Side-chain requirements of a minibinder against C3 and PZP alpha-2-macroglobulin domain-containing protein 8

The surface covered by the binder is formed from strands and neighbouring loops, and mixes hydrophobic side chains with charged groups and exposed backbone. It belongs to C3 and PZP alpha-2-macroglobulin domain-containing protein 8 from Danaus, of which the sequence studied may be a single domain. The binder is a helical protein of 65 residues that meets the target mainly through its second helix.

Target sequence: MTSGDQLPFDALIAGFQEEPIYIARAKHRGSLCPGKYVPSKQLAFLPWGHQEHRKSEFEVLCGYNAMWIKCRSPYLPSNVYVAGKSEVGRESLYIGRAMINNELVVGKVHMLYQTCYLPNQGKEVERTVFEVLAVGNNDTSEYNWKKQCFMVDCKPLCP

Starting binder sequence: MSPLAYVRKYIKSDDAHRYERLRQLRQHLVDRARFHDEGSPIYKEIMRGIAAADRELREYERRNQ

Modelled complex:
Amino acid sequence: MTSGDQLPFDALIAGFQEEPIYIARAKHRGSLCPGKYVPSKQLAFLPWGHQEHRKSEFEVLCGYNAMWIKCRSPYLPSNVYVAGKSEVGRESLYIGRAMINNELVVGKVHMLYQTCYLPNQGKEVERTVFEVLAVGNNDTSEYNWKKQCFMVDCKPLCP
Amino acid sequence: MSPLAYVRKYIKSDDAHRYERLRQLRQHLVDRARFHDEGSPIYKEIMRGIAAADRELREYERRNQ
């Protein structure tokens, strides 16, 4: 299983690291944490606690007409899309993306810390200039999450 | 794999949903182009990929309307 053709047909491509990468989220230590999905690895990667965390069960964001708004911390647009919740104080978490060298990486925006956290090479990379996913006022931006569970072994007991 | 090669992969695929996947890829390439200088080799490859995706999407829409 090696490509994005196993994902929902309407999964949003949000970045690029040697291949198109997608928007993911999963539960992690009490949070619902946004991150990236990397098709060649069949894993989501979540930025949390200074590290990347690998998840084989996660949700992928699907939809059309994604709206990305360039932001500089501490400012967010009023129409930012709420994608998750922090384990501390139930703060809203948002989907962000930014360049790391020549790669466009997807991660989480946590405004308690006024930072976009990007999962990269085992660690969190921080950015204060980034794009956030937003919902337009009268537009057709429609987002929905679809569950994914990729086998890490050959014989799952149940679908 | 270059942007154009990625688009061509989906154009040639047997995926029943290749139209929808091409739409997503095309949108991504338009977004990605904003991060590169217009004179750069990568920008030019992205623009070639967008053109290839646009042509295939228009042909698909014509055949299915």

All structures and effects described here come from computational prediction, not from measurement. Each candidate is compared with the parent sequence, the best design obtained up to that point.

1. L25S alters a leucine in the second helix that rests against target Ile13. Given this mutation, the candidate is expected to fall short of the parent sequence in binding. Serine only grazes Ile13, and binder Gln24 loses its hydrogen bond to the backbone of target Asp10. A small polar side chain probably covers the isoleucine poorly, and Leu25 is retained.

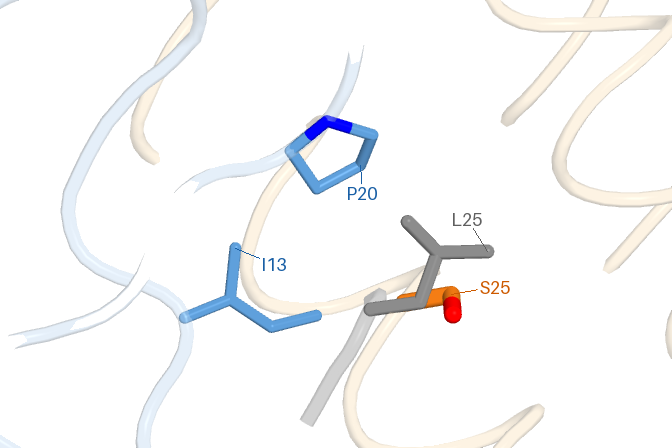
L25S beside target Ile13 and Pro20, with the old side chain in gray, the new one in orange and target residues in blue. Each close-up shows one of several predicted models, with close polar atoms joined by dashes; only those that persist from model to model count as bonds in the text.

2. E20P replaces a glutamate that lies against target Phe9. The predicted outcome for binding is no appreciable change. Proline still contacts Phe9, suggesting that the ring needs a neighbouring side chain more than a charge. The parent sequence stands.

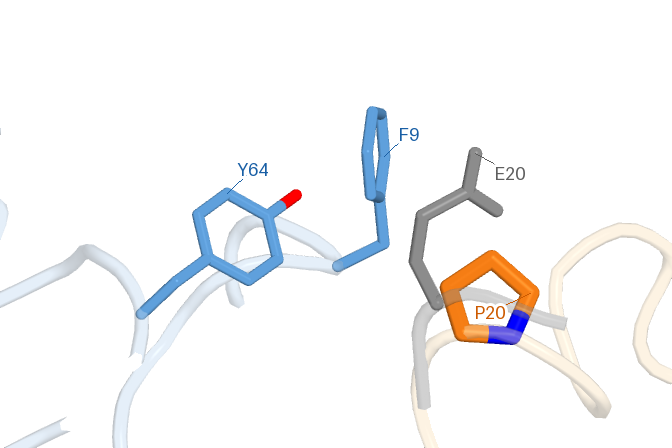
E20P with target Phe9 and Tyr64.

3. Q24L removes a glutamine that hydrogen-bonds to the backbone of target Asp10 and Gly63 and touches Asp10 through Ile13, as well as Tyr64. Modelled engagement of the target persists essentially unchanged. Leucine contacts only Asp10 and Tyr64, so the hydrogen bonds appear dispensable, perhaps because hydrophobic burial compensates. The mutation is not adopted.

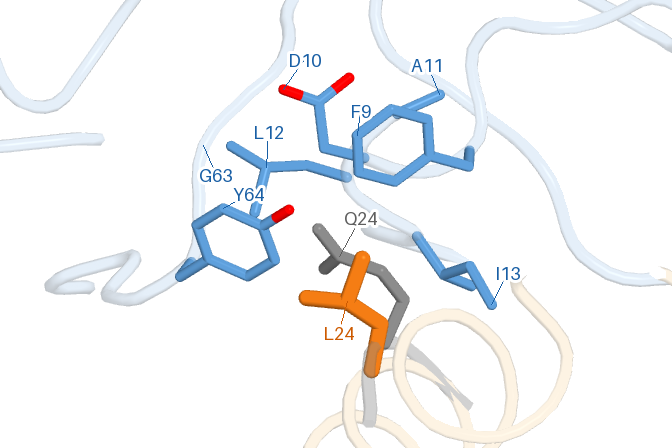
Q24L among target residues Phe9 to Ile13, Gly63 and Tyr64.

4. H17M+E20T changes a loop histidine and the nearby glutamate, both in contact with target Phe9. Carrying the pair, the binder is predicted to attach less firmly. Both new residues still meet Phe9 and Thr20 adds target Tyr64, while binder Gln24 loses touch with target Ile13. These small shifts do not single out either mutation, and both are discarded.

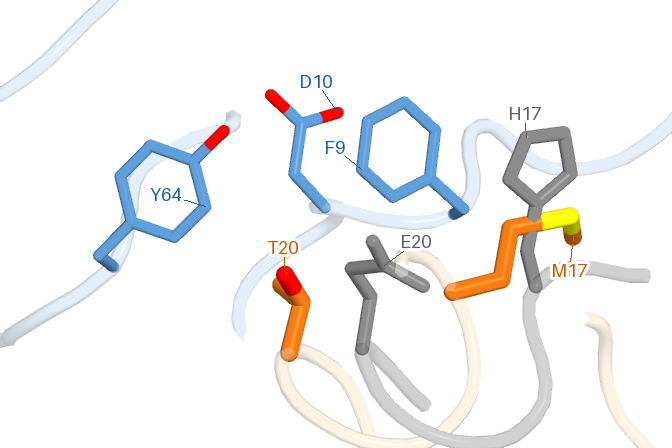
H17M+E20T with target Phe9, Asp10 and Tyr64.

5. R21Y+R34K substitutes two arginines. Binder Arg21 hydrogen-bonds to the backbone of target Leu7 and lies against Phe9, whereas Arg34 forms a salt bridge with target Glu131 close to the like-charged Arg97. The candidate is expected to bind far more weakly than the parent sequence, and no reliable bound arrangement emerges. Lysine preserves the charge at position 34, making loss of Arg21 the more plausible cause, although the pairing leaves this unproven. Both arginines stay.

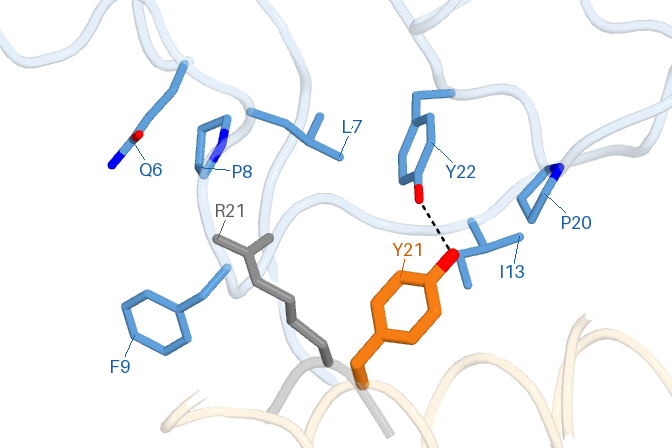
R21Y near target Leu7, Pro8 and Phe9.

6. H17F exchanges the histidine beside target Phe9 for a nonpolar ring. The computed result is little change in binding. Phe17 keeps that contact, and binder Arg21 gains a hydrogen bond to the backbone of target Pro8. Greater hydrophobicity seems to add little here, and His17 remains.

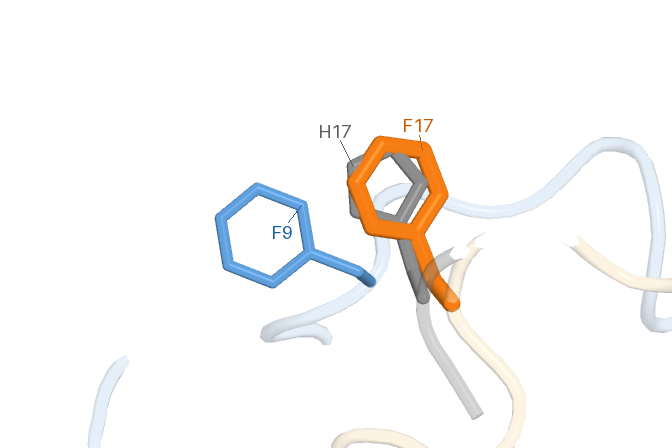
H17F next to target Phe9.

7. Q24E converts the amide that bonds to the backbone of target Asp10 and Gly63 into a carboxylate. Predicted engagement of the target wanes, and the binder cannot be placed with confidence. Since leucine is tolerated, lost hydrogen bonds alone are an unlikely explanation; a negative charge near Asp10 and backbone carbonyls is the more probable liability. The candidate is set aside.

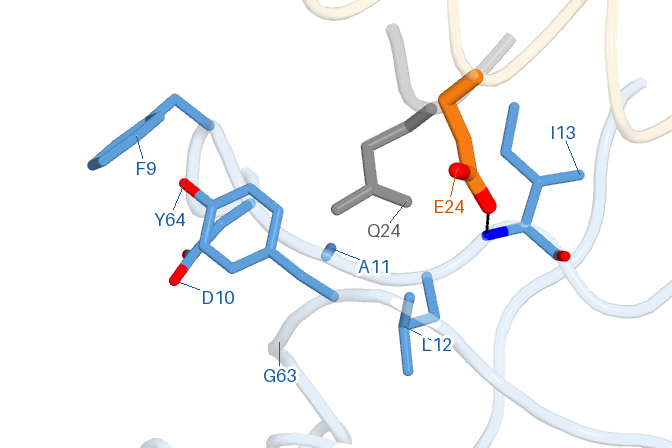
Q24E with target residues Phe9 to Ile13, Gly63 and Tyr64.

8. Q24N+H28F shortens the same glutamine and replaces a histidine that touches target Ile13 and Gly15. With both mutations, the binder is predicted to attach more firmly. Asn24 hydrogen-bonds to the backbone of target Phe9, and Phe28 spreads across Ile13, Ala14, Gly15, Phe16 and Leu104. The backbone of binder Met1 also bonds to target Glu18. Wider coverage of a nonpolar patch is a likely contributor, but neither mutation is tested alone. This candidate becomes the parent sequence.

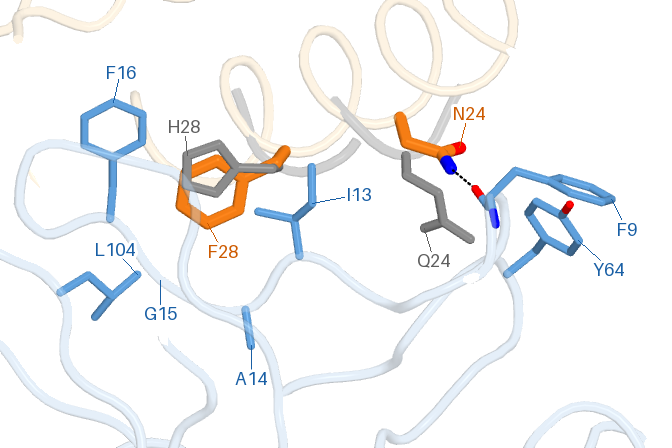
Q24N+H28F with target Phe9, Ile13 to Phe16 and Leu104.

9. H17Q puts a flexible amide in place of the ring that contacts target Phe9. The candidate is expected to fall below the new parent sequence in binding. Gln17 still touches Phe9, and binder Arg21 even gains contact and a backbone hydrogen bond with target Asp5, so the contacts do not account for the decline. Histidine is kept.

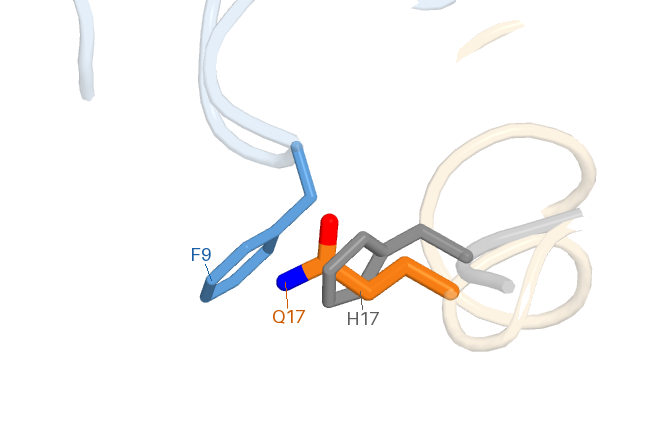
H17Q beside target Phe9.

10. H36F changes a histidine, in the loop after the second helix, that touches target Asn102. The predicted outcome for binding is an improvement. Phe36 keeps Asn102 and also reaches target Met99, whose nonpolar side chain probably suits a phenyl ring. The gain comes despite the loss of two distant contacts, binder Met1 with target Glu18 and binder Tyr6 with target Phe16. H36F joins the parent sequence.

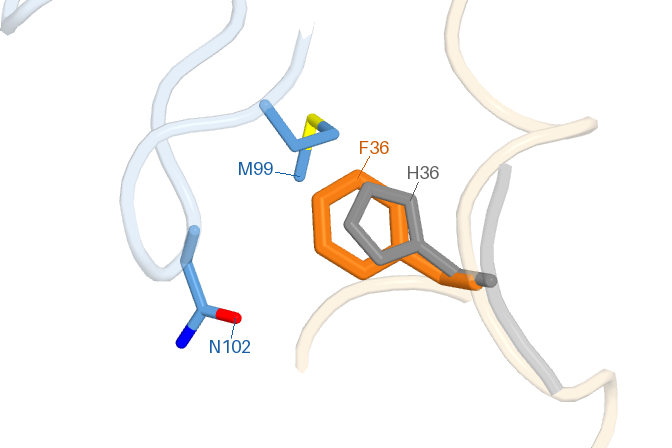
H36F with target Met99 and Asn102.

11. R21E+D31L reverses the charge of the arginine that meets target Leu7 and Phe9, and removes an aspartate that forms a salt bridge with target Arg97 near the like-charged Glu131. Modelled engagement falls steeply, leaving no dependable pose. Glutamate cannot donate the arginine's hydrogen bond and may be repelled by target Asp5, while leucine cannot pair with Arg97. Either could be responsible, though this large decline shares the loss of Arg21 with candidate 5. Neither mutation is kept.

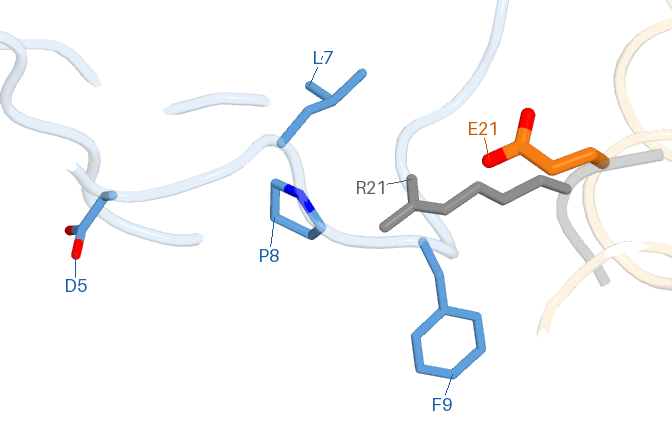
R21E near target Asp5, Leu7, Pro8 and Phe9.

12. R32F replaces an arginine lying against target Phe16. Carrying it, the binder is expected to hold the target more firmly. Phe32 contacts both Phe16 and Leu104, and binder Pro3 now also touches Phe16. The ring probably extends the hydrophobic cluster around binder Phe28 and Phe35 better than a charged side chain can. R32F is carried forward.

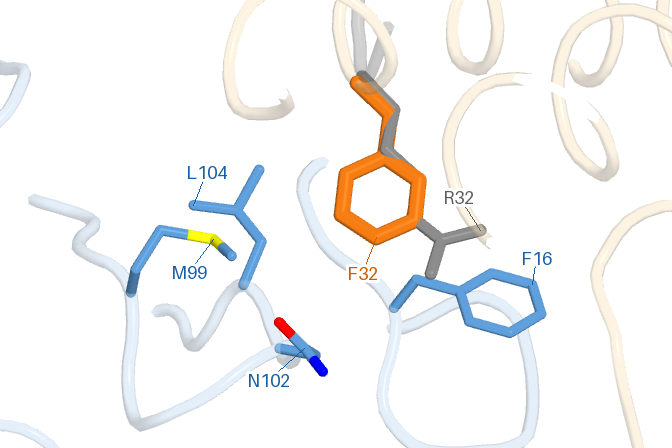
R32F with target Phe16, Met99, Asn102 and Leu104.

13. E20L+Y60H combines a mutation beside target Phe9 with one in the third helix, where the tyrosine has no stable target contact. The candidate is predicted to roughly equal the parent sequence in binding. Leu20 maintains the contact with Phe9, and His60 likewise stays clear of the target, consistent with tolerance at both positions. The parent sequence is unchanged.

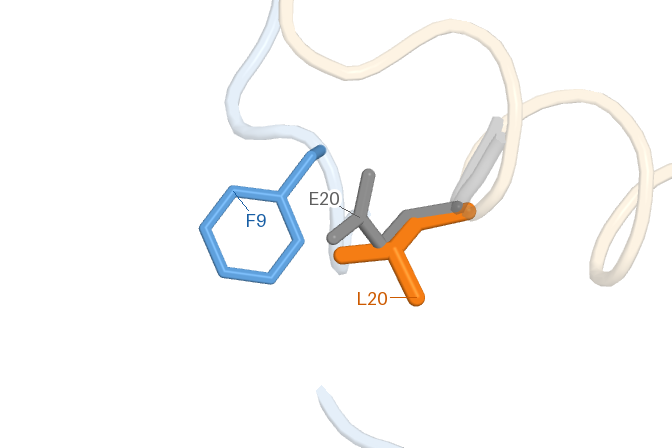
E20L against target Phe9.

14. Y6F+H17Q removes the hydroxyl from a first-helix tyrosine resting on target Glu19 and Pro20, and again replaces the histidine at target Phe9. The computed outcome is essentially no change in binding. Phe6 adds target Phe16 to its contacts, and Gln17 stays on Phe9. The earlier cost of H17Q is not evident, either because Y6F offsets it or because the parent sequence now differs. The pair is not adopted.

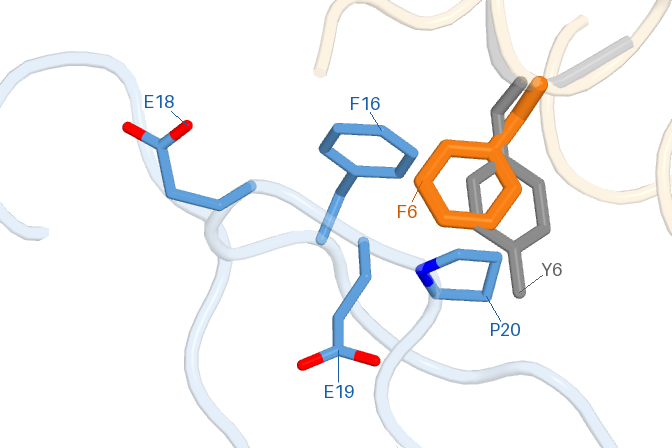
Y6F with target Phe16, Glu18, Glu19 and Pro20.

15. Y6F alone modifies the tyrosine at target Glu19 and Pro20. Predicted engagement stays about level. Phe6 again reaches target Phe16 without evident benefit, so the hydroxyl appears unimportant, and the cost of H17Q more likely depends on its background. Tyr6 is retained.

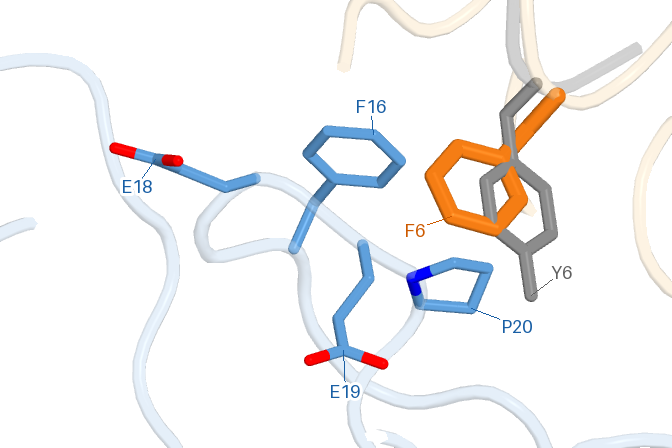
Y6F alone, shown with target Phe16, Glu18, Glu19 and Pro20.

16. E20P revisits the glutamate beside target Phe9 in the current parent sequence. The binder is expected to attach with about equal firmness. Pro20 keeps the Phe9 contact, binder Arg21 gains contact and a backbone hydrogen bond with target Asp5, and binder Asn24 shifts its backbone partner from target Phe9 to Ala11. These bonds seem able to rearrange at little cost, and the mutation is not kept.

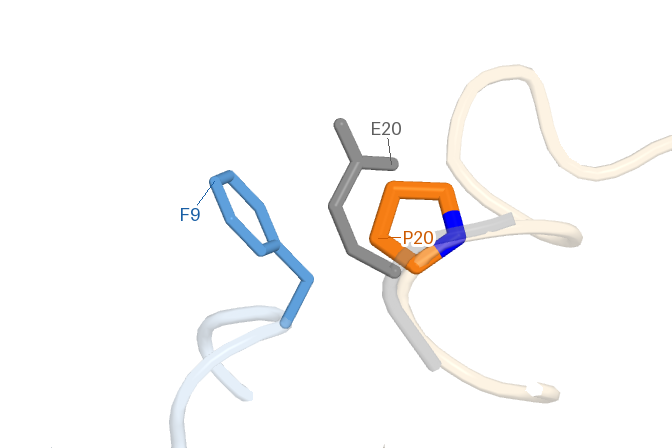
E20P beside target Phe9.

The best design is candidate 12, which carries Q24N+H28F+R32F+H36F. It is predicted to bind far better than the starting design, and its interface is modelled with confidence.

Final binder sequence: MSPLAYVRKYIKSDDAHRYERLRNLRQFLVDFARFFDEGSPIYKEIMRGIAAADRELREYERRNQ

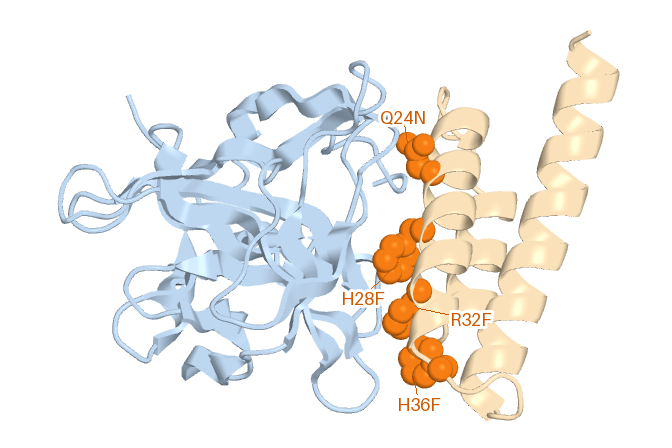
The final complex, with the target in pale blue, the binder in pale orange and side chains differing from the start as orange spheres.

The predictions chiefly favor hydrophobic coverage of the target surface running from Ile13 and Phe16 to Leu104 and Met99. Phenylalanines at binder positions 28, 32, 35 and 36 provide it, with individual evidence for 32 and 36, and Leu25 is preferred to serine against Ile13.

Around this core, the predictions support keeping binder Arg21 at the target loop containing Leu7 and Phe9, and the salt bridges from binder Asp31 and Arg34 to target Arg97 and Glu131, although these residues are changed only in pairs. Position 24 is best left neutral. Position 6 accepts tyrosine or phenylalanine and position 20 accepts proline or leucine, while histidine or phenylalanine is the safer choice at 17. The changes to avoid, on these predictions, are a negative charge at 24, a small polar residue at 25 and, with less certainty about the cause, replacement of Arg21.